A phenylalanine near the end of the target's chain, set in a loop between two prolines, offers a binder a broad hydrophobic surface. The target is a thioredoxin-like fold domain-containing protein from Actinomycetota, and the binder is an antibody Fv with heavy (HC) and light (LC) chains, each numbered sequentially. Structures and binding effects here are plausible guesses from a prediction model, not measurements.

Target: MSSYLLDKESEELLIAVIKNDCPTCQLLIPTLDNLGKAGKVTVVLQDEIDFPSEADWVIDDKELEVSWNLNLDSVPTLLHFKNGREIERTVGWSREEWRKITGDSTLGDDLPEFKPG

Starting design: VH: DVQLQESGPSLVKPSQTLSLTCSVTGDSSYINSWSWIRKFPGNRLEYMGFVAENGRTEYNPSLKSRISITRDTSKNQYYLDLNSVTTEDTATYYCANHSLDYWGQGTLVTVSA VL: DIVLTQSPATLSVTPGNSVSLSCRASQSVGGLLHWYQQKSHESPRLLIKYVNQLMSGIPSRFSGSGSGTDFTLSINSVETEDFGMYFCQQDFYSIATFGGGTKLEIK

The predicted pose of the binder on its target:
Amino acid sequence: MSSYLLDKESEELLIAVIKNDCPTCQLLIPTLDNLGKAGKVTVVLQDEIDFPSEADWVIDDKELEVSWNLNLDSVPTLLHFKNGREIERTVGWSREEWRKITGDSTLGDDLPEFKPG
Amino acid sequence: DVQLQESGPSLVKPSQTLSLTCSVTGDSSYINSWSWIRKFPGNRLEYMGFVAENGRTEYNPSLKSRISITRDTSKNQYYLDLNSVTTEDTATYYCANHSLDYWGQGTLVTVSA
Amino acid sequence: DIVLTQSPATLSVTPGNSVSLSCRASQSVGGLLHWYQQKSHESPRLLIKYVNQLMSGIPSRFSGSGSGTDFTLSINSVETEDFGMYFCQQDFYSIATFGGGTKLEIK
């Protein structure tokens, strides 16, 4: 993980990690773009996946430094940090889990209820 | 480098349970979920269901009351049980990963009295 | 449930000619549309993922296109090894569905 991201100790931070050959990641691209534009999530790209936005909240992780530091098992993974510490994560897409973690009760109305990572 | 092999009976009587085993060899550490698919005479493919790495299962609604997919991670084996079979369950059965990149060779199961 | 309708059911072609196979979805599949080839007595072989991403080892004469609900598999200059069944598959839901297939046969 970039030490810059961890230096935001007093803030809540949501991080979503995705890659190209990942059906659930592909499903989530529009949702993640909207969340990022709304200031709710930082998106970490593990490879050459085509993400529609280029912004400070889109992190290039092609060398997998951030992914290694996060100890990821699979993608997509949504992680919730508070005061610089991870307090929860979820793997894959679950509408219920993503709504709980993001605090957005309308998130994913147009998505399936569940898709594994 | 991943190989899947179906095994089980080739002939099952109506009303019995069809039980198949999928044995996985090679490097499967990057594969999270495992599926069963069947192909009927006439070339129609039906996705039957899957079991995920955390044990969660989901089944095709057309089979939900009759199907069970289970796993033994210590043996790297995955199992299909289909209850109360009829001749309409005659098909070639395949195991595969959930994203359907890797398929077994398939096994023909005939349901006949 | 997402229904995938493939057309035509059978397509007869002389080797060297080009063909297009259609797959129409009953609702949007979010770009999670894949194409398979299956020859007699073989397992399905993945050709194309995510509408247009050609799998490694698949000849460049194969290509995919489409968006929303309408998708096409194109084979440029068909070769004799290309004859067989072609299926589209949606991966939007956890329980996948397949199209009914298009049989590509020699004219």

That phenylalanine, target F114, lies against HC F50, R56 and E58, while LC CDR3 hydrogen-bonds to the loop's backbone. A second target patch, N20 to L27, faces mainly LC CDR1 and CDR2. Each variant is made from, and compared with, the best design so far, the incumbent.

LC L32S is predicted to bind far more weakly. The CDR1 leucine rests on target P23 and L27, and small, polar serine presumably cannot cover them. The variant has no reliable placement, so its contacts are unknown.

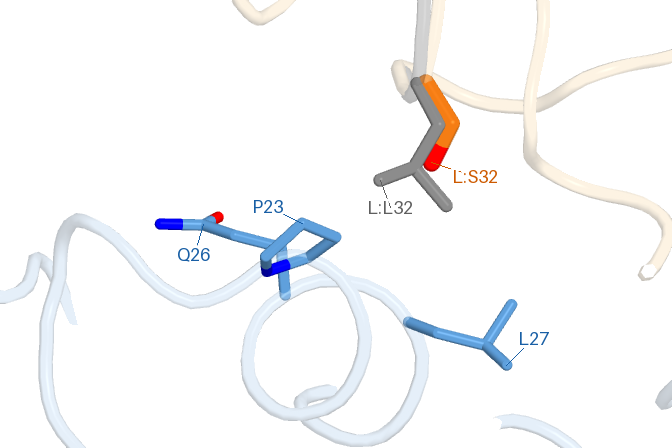
LC L32S overlaid on the earlier pose by target P23, Q26 and L27, with the old side chain gray, the new orange and the target blue. Here and below, any dashes link polar atoms that lie close in one sampled model; the text counts only contacts that most of the models share.

LC Y50K/D91E scores far below the incumbent. Y50 hydrogen-bonds to target D21 and the C22 backbone while covering P23 and Q26; D91 touches P23 and forms a salt bridge with K115. Losing the ring or lengthening the acid could disturb this fit, but no dependable pose shows which.

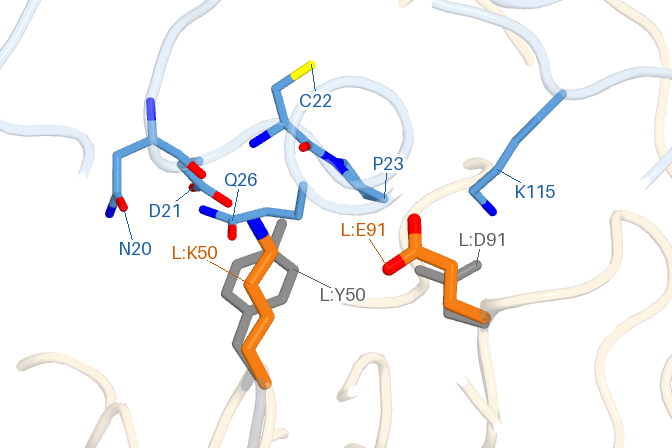
LC Y50K/D91E overlaid on the earlier pose near target D21, C22, P23, Q26 and K115.

HC S33K/LC S94V is expected to hurt greatly, and its pose is uncertain. HC S33 only grazes target P116, where lysine may be too long. LC S94 hydrogen-bonds to the target F114 backbone, and valine lacks a hydroxyl for that job. Either edit could be responsible.

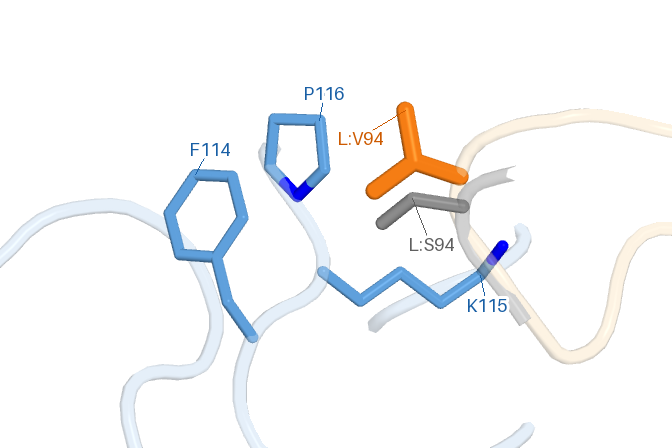
LC S94V beside target F114, K115 and P116.

HC H98F/LC Y50H is a much poorer predicted binder, again without a trustworthy pose. HC H98, in CDR3, lies against target P116, and phenylalanine removes its polar atoms. At LC 50, histidine may be too short to reproduce tyrosine's bonds. The effects cannot be separated.

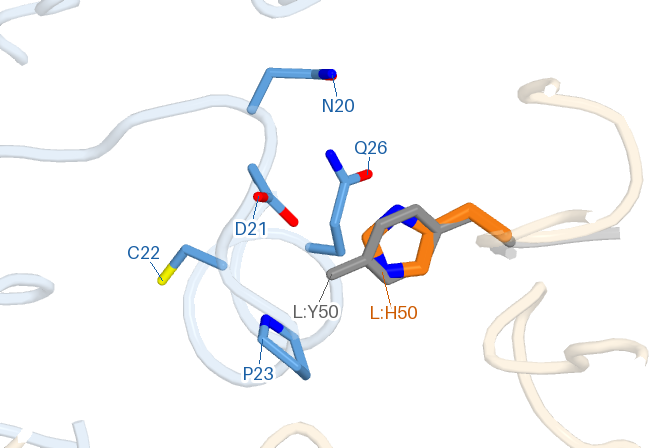
LC Y50H beside target D21, C22, P23 and Q26.

HC E58M/LC D91W is far inferior by the score. HC E58 borders target F114, while LC D91 sits by P23 and K115. Tryptophan could crowd that space, though the model settles on no pose and methionine may share the blame.

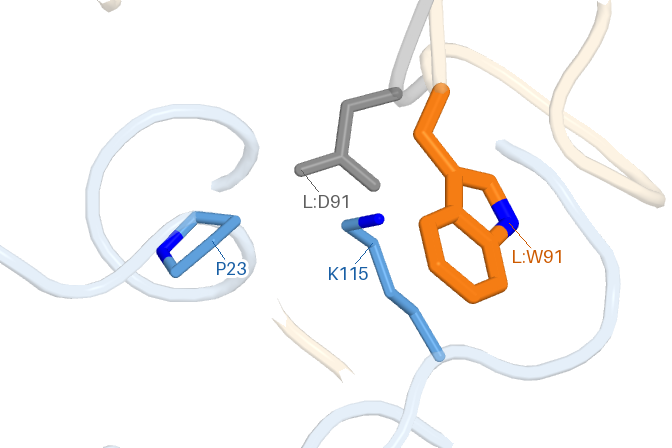
LC D91W overlaid on the earlier pose near target P23 and K115.

HC S29I/LC S94T is predicted to bind more tightly, and becomes the incumbent. HC 29 makes no lasting target contact with either side chain. Threonine keeps the bond to the target F114 backbone and, unlike valine, adds bulk while retaining a hydroxyl. HC S33 and A52 now meet target P116 and F114 respectively, and HC E53 bonds to the G117 backbone, although LC Y93 leaves P112. The loop seems better seated, but neither edit can claim that alone.

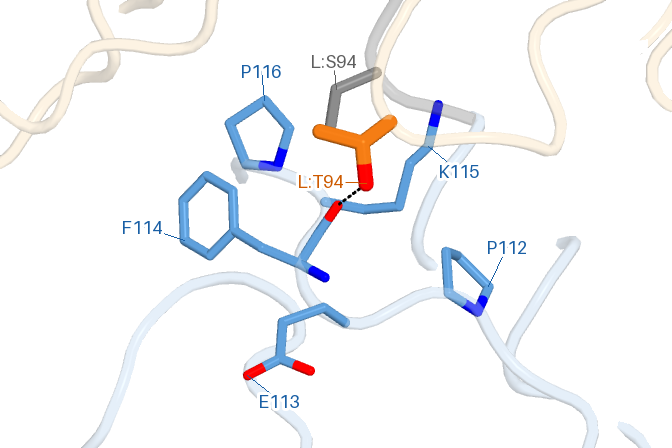
LC S94T beside target P112 to P116.

HC H98Y/LC G31N scores above the incumbent and replaces it. Tyrosine keeps the contact with target P116 and also lies along K115, hydrogen-bonding to it, something phenylalanine's side chain cannot do. Asparagine gives LC 31 a hydrogen bond to target Q26, where glycine had no steady contact. Both are plausible contributors.

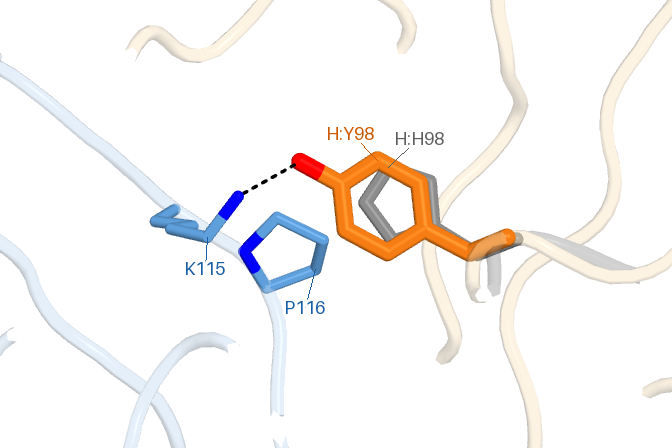
HC H98Y beside target K115 and P116.

LC K49R leaves the score essentially unchanged, so lysine stays. Either residue at this framework position forms a salt bridge with target D21, suggesting that the shared positive charge is what counts. New contacts from HC Y98 and S99 to target P23 bring no evident benefit.

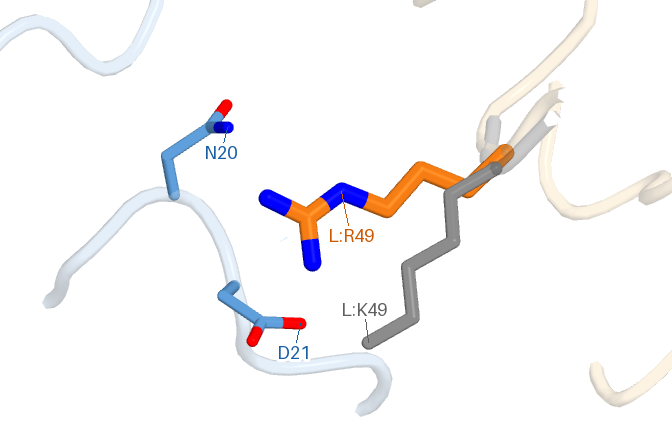
LC K49R beside target N20 and D21.

With LC D91N, predicted binding is about the same, and aspartate is retained. The backbone hydrogen bond with target K115 survives, while contact with P23 fades, as does that of LC T94 with F114. The charge appears dispensable; given the glutamate and tryptophan variants, compact size may matter more.

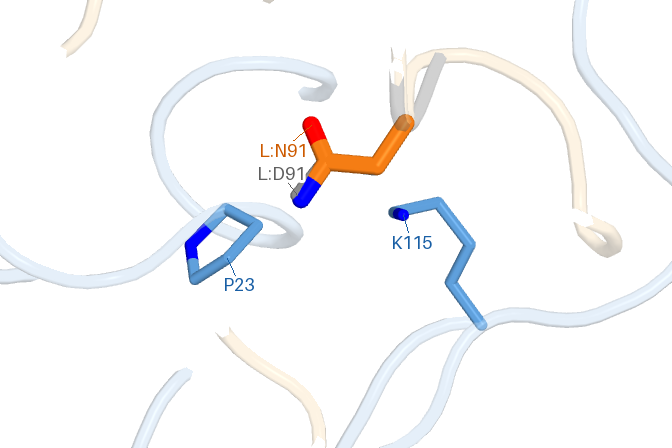
LC D91N beside target P23 and K115.

LC L32F/Q53M is expected to hurt. Leucine spans target P23, Q26 and L27, whereas phenylalanine reaches only L27, and methionine forfeits glutamine's hydrogen bond to N20. The LC N31 bond to Q26 and the LC K49 salt bridge also vanish. Perhaps the rigid ring pushes this patch away, though the edits are confounded.

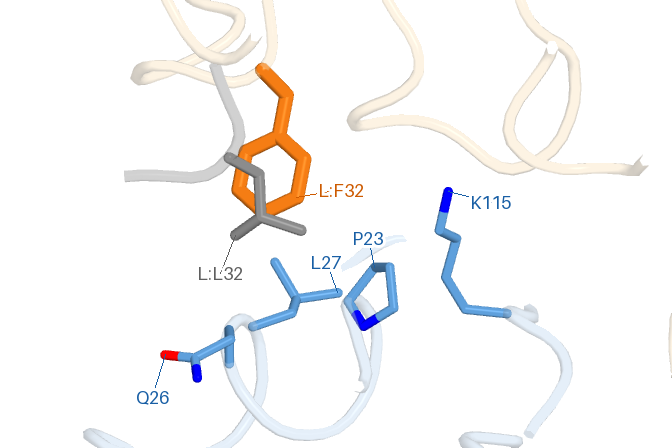
LC L32F beside target P23, Q26, L27 and K115.

HC E53Y/LC Q53L scores level with the incumbent and is not kept. Tyrosine preserves the bond to the target G117 backbone and adds contact with V91 and P116. Meanwhile, leucine gives up the N20 bond, and LC N31 loses Q26. Gains and losses may cancel, or these contacts may matter little.

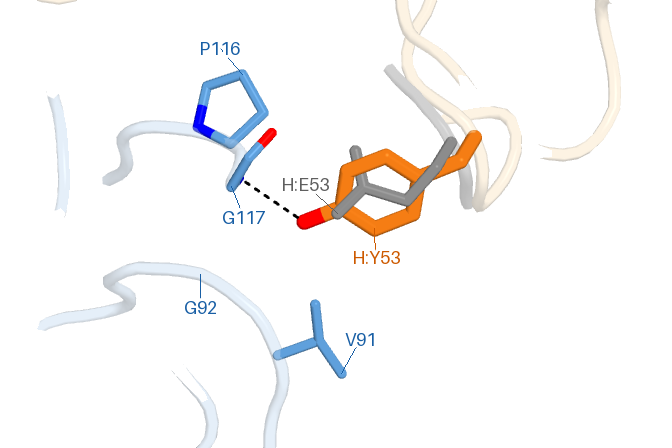
HC E53Y beside target V91, P116 and G117.

LC F92E is predicted to bind much more weakly. Glutamate still touches target L27, but a charge against leucine, with acidic D110 nearby, is probably a poor substitute for an aromatic ring. LC T94 also loses its close fit against target F114, and a new contact between HC E53 and target V91 does not compensate.

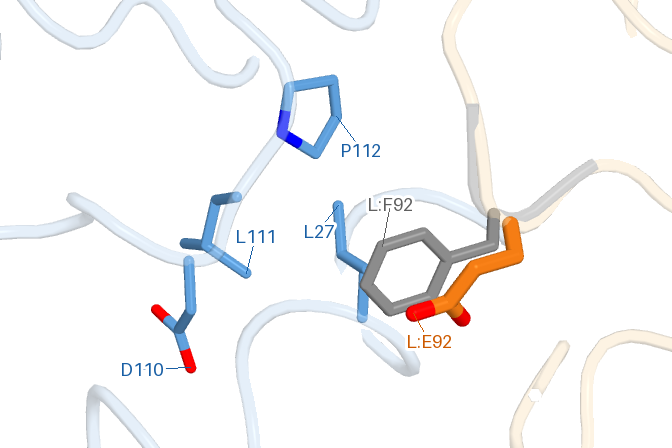
LC F92E beside target L27, D110, L111 and P112.

LC N31S/Y50V is inferior by the score. Serine only brushes target Q26, where asparagine made a hydrogen bond. Valine still covers P23 and Q26 but loses the bond to the C22 backbone, and LC T94 eases away from F114. The missing polar contacts are a likely cause.

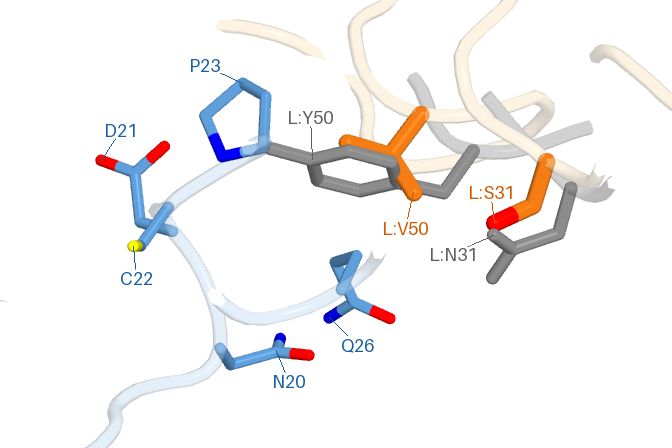
LC N31S/Y50V beside target N20 to P23 and Q26.

LC V51A is a better predicted binder and takes over as incumbent. Neither side chain steadily touches the target, so contacts do not explain the gain. Alanine might let CDR2 position the neighboring LC Y50 more comfortably.

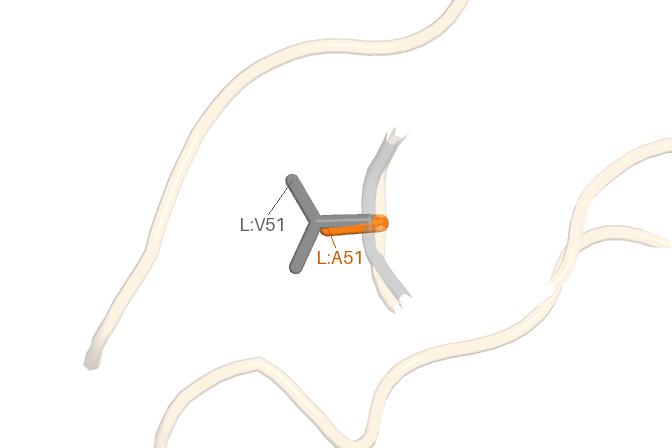
LC V51A, with no target residue close enough to draw.

LC L32S, made now on this incumbent, scores below it. Serine merely skims target Q26, abandoning P23 and L27. LC N31 loses its Q26 bond, and LC Y50 loses its D21 bond and P23 contact, suggesting that leucine supports its neighbors. New contacts from HC Y98 to target P23 and LC Y93 to K115 fall short of repaying this, and leucine stays.

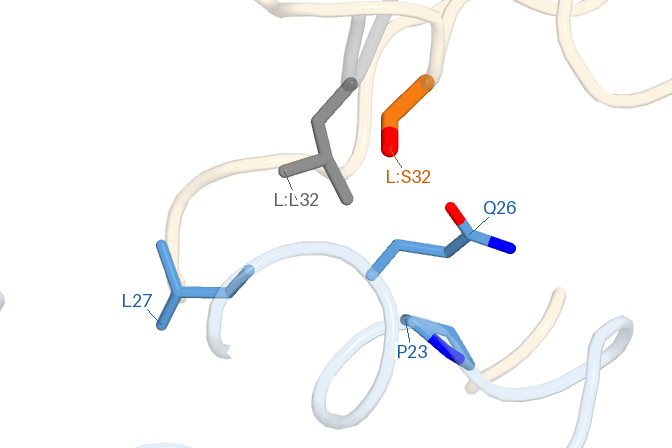
LC L32S beside target P23, Q26 and L27.

The best design overall carries HC S29I/H98Y and LC G31N/V51A/S94T. It scores far above the start, with a confidently predicted interface.

Final design: VH: DVQLQESGPSLVKPSQTLSLTCSVTGDSIYINSWSWIRKFPGNRLEYMGFVAENGRTEYNPSLKSRISITRDTSKNQYYLDLNSVTTEDTATYYCANYSLDYWGQGTLVTVSA VL: DIVLTQSPATLSVTPGNSVSLSCRASQSVGNLLHWYQQKSHESPRLLIKYANQLMSGIPSRFSGSGSGTDFTLSINSVETEDFGMYFCQQDFYTIATFGGGTKLEIK

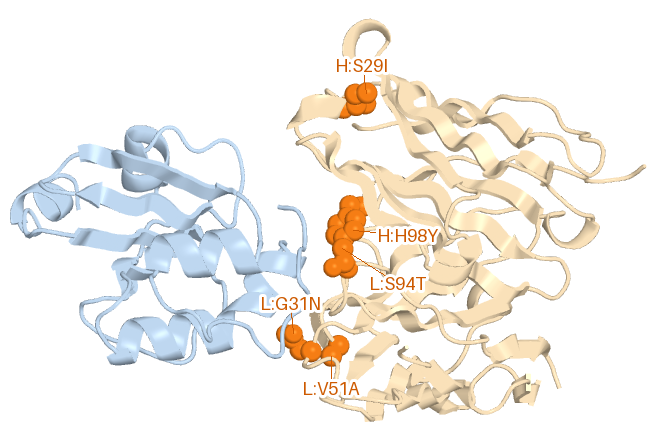
The final complex, target pale blue and binder pale orange, with side chains changed from the start as orange spheres.

The predictions favor a binder that holds both target patches. Along target F114 to P116, they favor aromatics at HC 50 and 98, the latter a tyrosine that bonds to K115, together with a small hydroxyl residue at LC 94 and a compact aspartate or asparagine at LC 91. Across target D21 to L27, they favor leucine at LC 32, tyrosine at LC 50, phenylalanine at LC 92, asparagine at LC 31 and a positive residue at LC 49, with alanine at LC 51 behind the interface.

The clearest things to avoid, by these predictions, are shrinking LC 32 to serine and putting an acid at LC 92. Replacing LC Y50, enlarging LC 91 and removing the LC 94 hydroxyl also look unfavorable, though each appears only alongside another edit.